# Fitting a nanobody to translation initiation factor 2

A phenylalanine sits on a strand of the target, an aromatic ring among acidic neighbours, with a helical arginine nearby. This site belongs to translation initiation factor 2 from Bacillota, and the sequence shown may be a single domain of it. The binder is a nanobody.

Target sequence: MATTIYESVKNSLIALFRGRWPAFDVFCEDIDKTQEGGRTELEDYIYLDIIPAGNRTVGSGHVDRSILVDAAVHTKGESSGEYLKMAQELDGLLRPVFRFTDQGEARAVTVPDLSFKTVDKLLHCSFTLSFRDSIGEPEAPPFMEELETAVKTNERA

Starting nanobody: QVQLAESGGGLVQAGGSLRLSCAASGRGVRADTLGWFRQAPGKERDFVAGIDVSDGTTYYADSVKGRFTITRDNYKNTLYLQMDSLKPEDTAVYYCKGLYMNLRTGRFFRVWGQGTLVTVSS

All structures here, and all verdicts on whether an edit helps, harms or preserves binding, are computed rather than measured. Numbering runs sequentially along each chain and follows no antibody scheme. Each trial edits the current lead, the best design so far, and is compared with it.

## CDR3 and the target's acidic loop

Problem 1. With D32E, N102Y and F109E, is the nanobody predicted to hold onto the target as well as before?

Solution. No, it is predicted to hold on far less well. In the starting design, binder D32 in CDR1 forms a salt bridge with target R18. In CDR3, F109 rests against target Q35, while N102 has no steady partner. The variant cannot be placed reliably, so the damage cannot be traced to any one edit. The starting design remains the current lead.

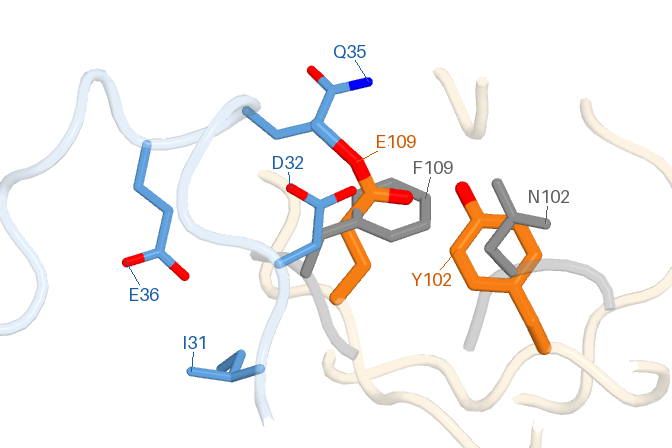
F109E and N102Y near target I31, D32, Q35 and E36, with old side chains in gray, new ones in orange and target residues in blue. In every panel, a dashed line is a polar contact in that particular model; the text counts only contacts that most of the models share.

Problem 2. State whether F108Q is favourable or unfavourable for predicted binding.

Solution. Favourable in the model. Binder F108 lies against target F27, E29 and I31, and its backbone pairs with that of target D30 and D32. Glutamine gives up I31, keeps the rest and adds hydrogen bonds to the backbone of target C28 and E29. Its amide probably satisfies polar backbone groups that a phenyl ring can only cover.

Elsewhere, binder L99 and R110 gain contact with target F27, while binder D32 loses its salt bridge and binder R107 its hydrogen bond to target I31. F108Q is carried forward.

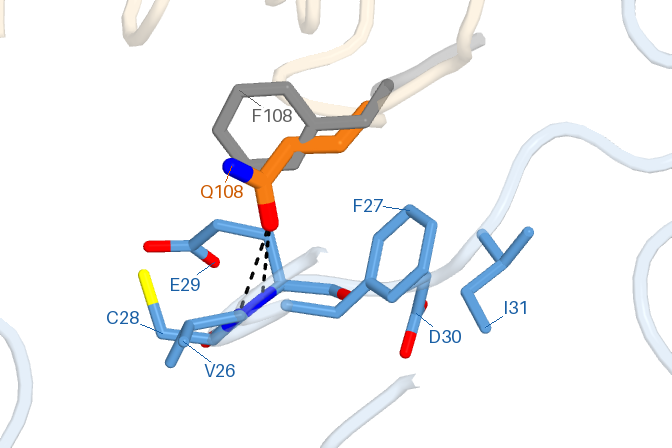
F108Q beside the target stretch from V26 to I31.

## The helix at target R18 and the neighbouring strand

Problem 3. Consider Y59M with F109Y. Does the pair raise, lower or preserve modelled binding?

Solution. It lowers modelled binding. Y59 in CDR2 covers target R18, G19 and P22, whereas methionine misses G19. Binder Y109 keeps target Q35 and adds target D32, but binder R110 leaves target E43. A flat ring at position 59 may cover the helix better, although neither edit is tested alone. Both are dropped.

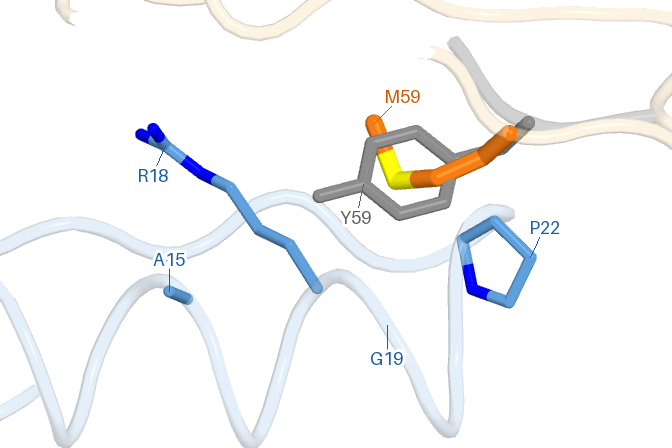
Y59M beside target A15, R18, G19 and P22.

Problem 4. Do K97R, L99V and N102A strengthen the binder's predicted hold?

Solution. No, predicted binding gets weaker. In CDR3, R97 preserves the lysine's salt bridge to target D25, V99 keeps target F27 and adds D25, and position 102 still has no steady contact. However, binder F37 loses target A23, and binder R110 no longer packs against D25. The new shapes may disturb their neighbours, and the current lead stands.

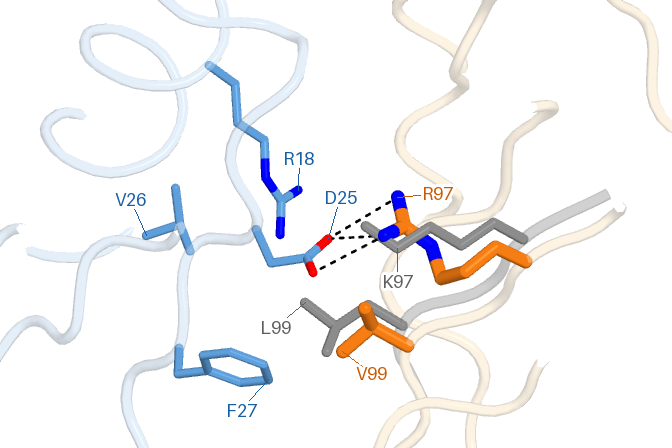
L99V and K97R near target R18, D25, V26 and F27.

Problem 5. Classify the variant with D52P and L99N as likely affinity-enhancing, affinity-reducing or neutral in the model.

Solution. Strongly affinity-reducing, by prediction. In the current lead, D52 in CDR2 pairs with target R18, and binder L99 touches target F27. No trustworthy pose emerges for the variant. Proline removes a charge and constrains the loop, while asparagine puts a polar group beside a ring, so either could be responsible. Neither is kept.

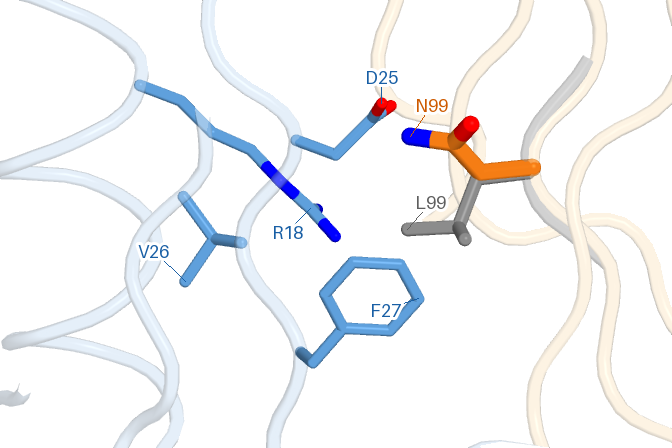
L99N laid onto the earlier design's pose, near target R18, D25 and F27.

Problem 6. With D52I, N102A and G106S, is the binder expected to hold on as well as before?

Solution. No, its expected hold is weaker. Binder I52 touches target A15 and R18 but cannot form the aspartate's salt bridge. In CDR3, position 102 stays without a steady partner and S106, like glycine, only grazes target E29. The lost charge pair is the likeliest cause, and the edits are discarded.

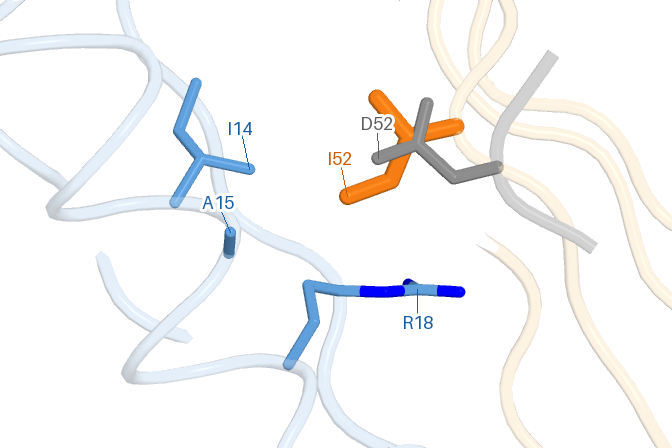
D52I beside target I14, A15 and R18.

Problem 7. State whether T33Q with Q108Y is favourable or unfavourable for computed binding.

Solution. Unfavourable, as computed. T33 in CDR1 touches target R18, and glutamine adds hydrogen bonds to R18 and the backbone of target F24. Binder Y108 reaches target I31 but forfeits the glutamine's bonds to the C28 and E29 backbone.

Among other shifts, binder D32 regains its bridge to R18, binder E44 loses its bridge to target K76, and binder L99 leaves target F27. Trial 2 suggests that the ring at 108 is the liability. The current lead is unchanged.

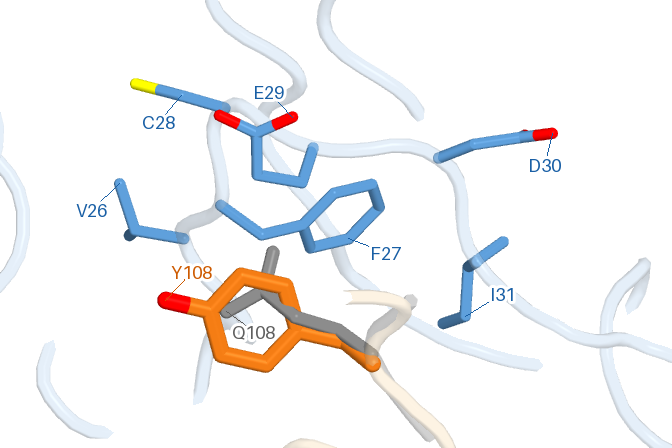
Q108Y alongside target V26 to I31.

Problem 8. Consider D32E, Y59G and R110S. Do they raise, lower or preserve predicted binding?

Solution. They lower predicted binding sharply. Binder D32 only brushes target R18, but binder Y59 covers R18, G19 and P22. R110 in CDR3 forms salt bridges with target D25 and E36 and touches F27 and E43. Removing these large side chains plausibly explains why the variant finds no dependable pose. It is set aside.

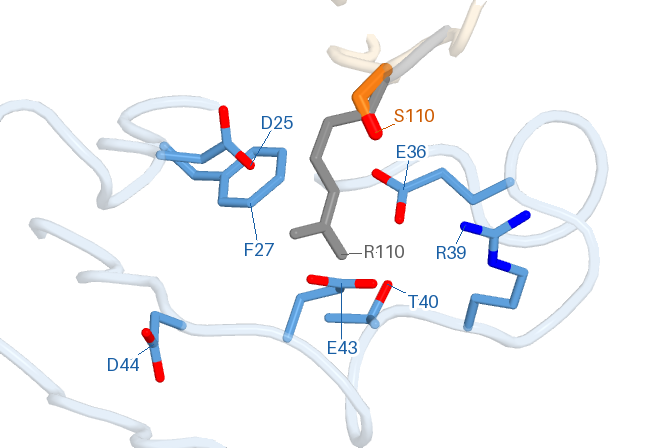
R110S laid onto the earlier design's pose, near target D25, F27, E36 and E43.

Problem 9. Does K97Y strengthen the modelled hold on the target?

Solution. No, modelled binding gets much weaker. Binder K97 forms a salt bridge with target D25, and with tyrosine there the complex cannot be placed with confidence. This edit stands alone, so the position clearly matters, though the cause could be lost charge, added bulk or both. Lysine stays.

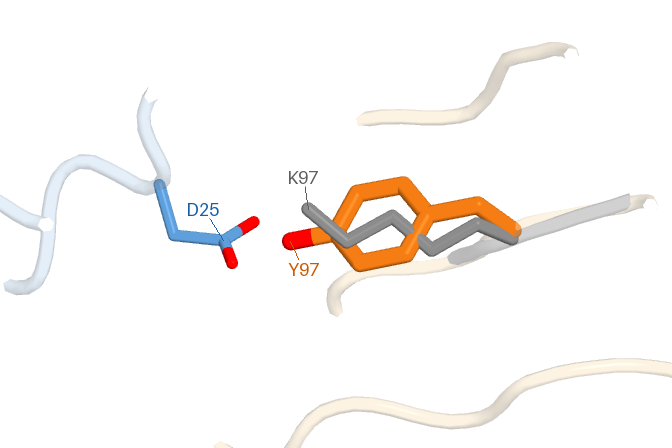
K97Y laid onto the earlier design's pose, beside target D25.

## Along target E29 to D32

Problem 10. Classify the predicted effect of M101Y, R107P and Q108Y as affinity-enhancing, affinity-reducing or neutral.

Solution. The prediction is affinity-reducing. In CDR3, Y101 adds a hydrogen bond to target E29, which methionine only touches. P107 keeps the arginine's contact with target D32 but loses D30, and Y108 again lacks the bonds to the target's C28 and E29 backbone. Binder L99 and R110 also leave target F27. These losses seem to outweigh the gains, so nothing is carried forward.

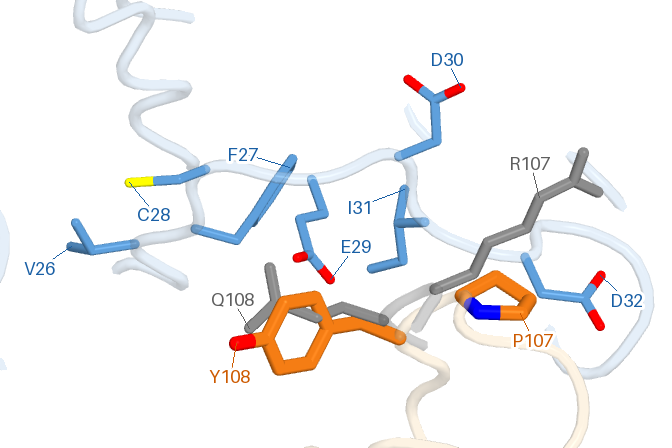
Q108Y and R107P alongside target V26 to D32.

Problem 11. With Y59G, M101L and F109Y, does the modelled binder hold on as well as before?

Solution. No, its modelled hold is far weaker. In the current lead, these positions meet the target's R18 patch, E29 and Q35 respectively, but the variant has no reliable pose to compare. Both trials containing Y59G end this way, which casts suspicion on that edit without isolating it. The current lead stands.

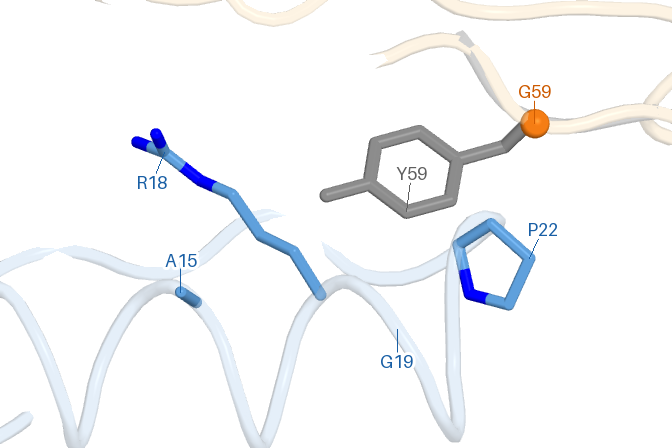
Y59G laid onto the earlier design's pose, near target R18, G19 and P22.

Problem 12. State whether R107H is favourable or unfavourable for predicted binding.

Solution. Neither; the prediction looks neutral. Histidine lies against target D30 and D32 just as arginine does, suggesting that another polar side chain can serve here. The current lead keeps R107.

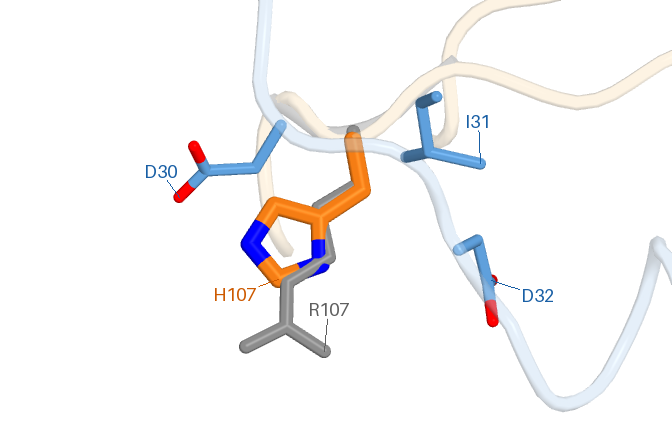
R107H beside target D30, I31 and D32.

Problem 13. Consider R107P with Q108F. Does the pair raise, lower or preserve computed binding?

Solution. It lowers computed binding greatly. Proline again loses target D30, and phenylalanine undoes trial 2, removing the bonds to the target's C28 and E29 backbone. Binder L99 and R110 leave target F27, and binder E44 loses target K76. Binder D32 recovers its bridge to target R18, as in trials 7 and 10, but that evidently does not compensate. Both edits are dropped.

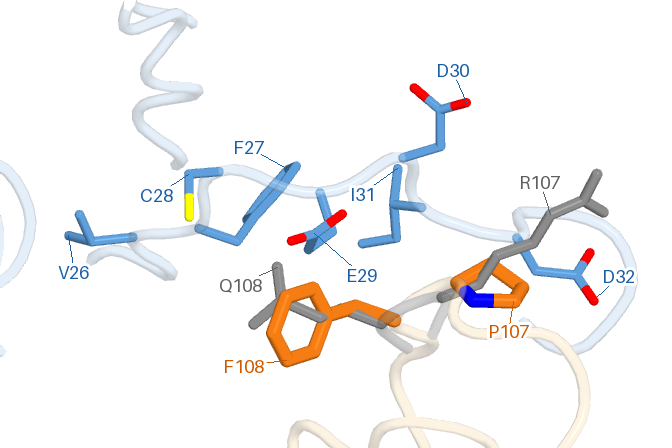
Q108F and R107P alongside target V26 to D32.

## The binder's positions on either side of Q108

Problem 14. Do R107K and R110L strengthen the predicted hold on the target?

Solution. Yes, they strengthen predicted binding. Binder K107 keeps the contacts with target D30 and D32. Binder L110 gives up the arginine's salt bridges to target D25 and E36 and nestles against D25, F27 and L42. A compact hydrophobic side chain may suit this partly nonpolar patch, although the lysine could share the credit. Both edits enter the current lead.

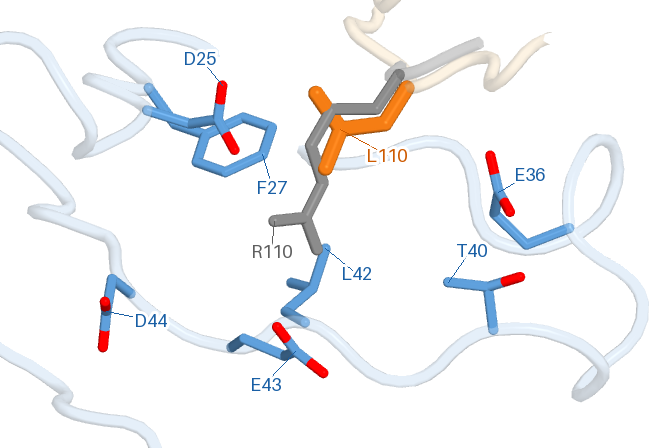
R110L among target D25, F27, E36 and L42.

Problem 15. Classify the modelled effect of K107I as affinity-enhancing, affinity-reducing or neutral.

Solution. Strongly affinity-reducing in the model. Isoleucine keeps target D30 and D32 and even adds I31, while binder F109 loses target Q35. A branched, greasy side chain is probably a poor companion for aspartates, which seem to accept lysine, arginine or histidine. K107 stays.

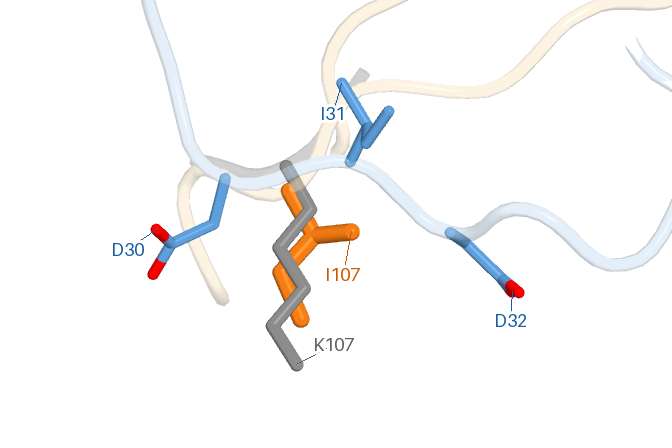
K107I beside target D30, I31 and D32.

Problem 16. With Y59E, L99M and L110E, is the binder predicted to hold on as well as before?

Solution. No, it is predicted to hold on much less well. The edits replace the ring over target R18, G19 and P22 and both leucines against target F27, and no credible pose results. Repulsion between binder E110 and target D25 is one possible contributor. The current lead is unchanged.

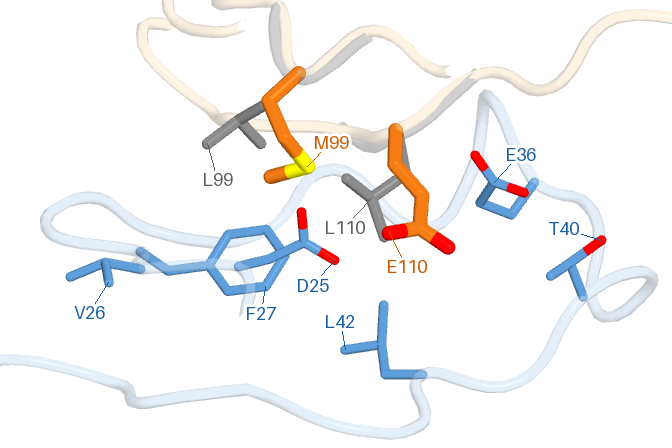
L110E and L99M laid onto the earlier design's pose, near target D25, F27, E36 and L42.

Problem 17. State whether T33Y, G106H and F109Q together are favourable or unfavourable for predicted binding.

Solution. Favourable, by prediction. Binder Y33 keeps the threonine's contact with target R18 and adds a hydrogen bond to the backbone of target P22. Binder H106, like glycine, only skims target E29, and binder Q109 leaves target Q35 to brush target D32. Binder Q1 gains target E36, while binder L110 loses target F27 and L42. The new hydrogen bond may help, but these mixed contacts do not fully explain the gain. All three edits are kept.

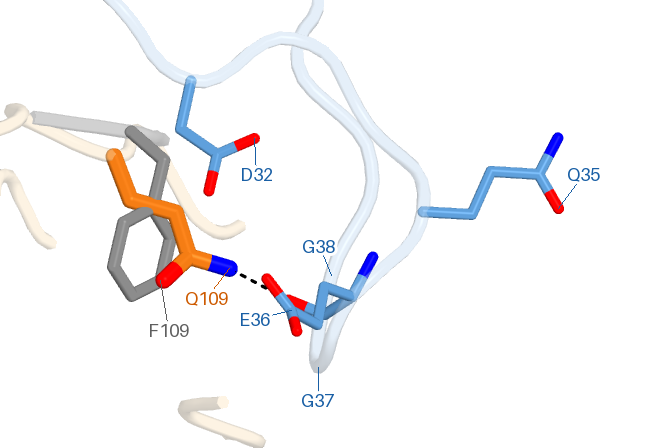
F109Q near target D32, Q35 and E36.

## The whole interface

The best design carries T33Y, G106H, R107K, F108Q, F109Q and R110L. It is predicted to bind far better than the starting nanobody, and its interface is modelled with confidence.

Final nanobody: QVQLAESGGGLVQAGGSLRLSCAASGRGVRADYLGWFRQAPGKERDFVAGIDVSDGTTYYADSVKGRFTITRDNYKNTLYLQMDSLKPEDTAVYYCKGLYMNLRTHKQQLVWGQGTLVTVSS

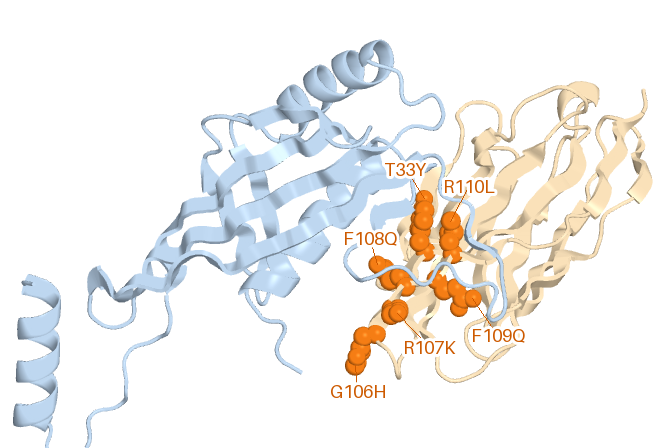
The final complex, with the target in pale blue, the binder in pale orange and side chains that differ from the start as orange spheres.

## What this target wants from a binder

Along target D25 to D32, the predictions favour a CDR3 that pairs backbone with backbone and offers glutamine at 108 to bond with the target's main chain. They also favour lysine at 97 against target D25, and a polar or basic side chain at 107 beside target D30 and D32. Single edits support these three preferences.

Combined edits point more tentatively to leucines at binder positions 99 and 110, near target F27 and D25. Around target R18, they favour the charge of binder D52 and the rings of Y33 and Y59. Framework F37 and F47, never edited, cover the adjoining target P22 and A23.

The predictions argue against an aromatic ring at binder position 97 or 108 and against isoleucine at 107. With less certainty, they also discourage proline at 107, removing the charge at 52 or the ring at 59, and placing serine or glutamate at 110.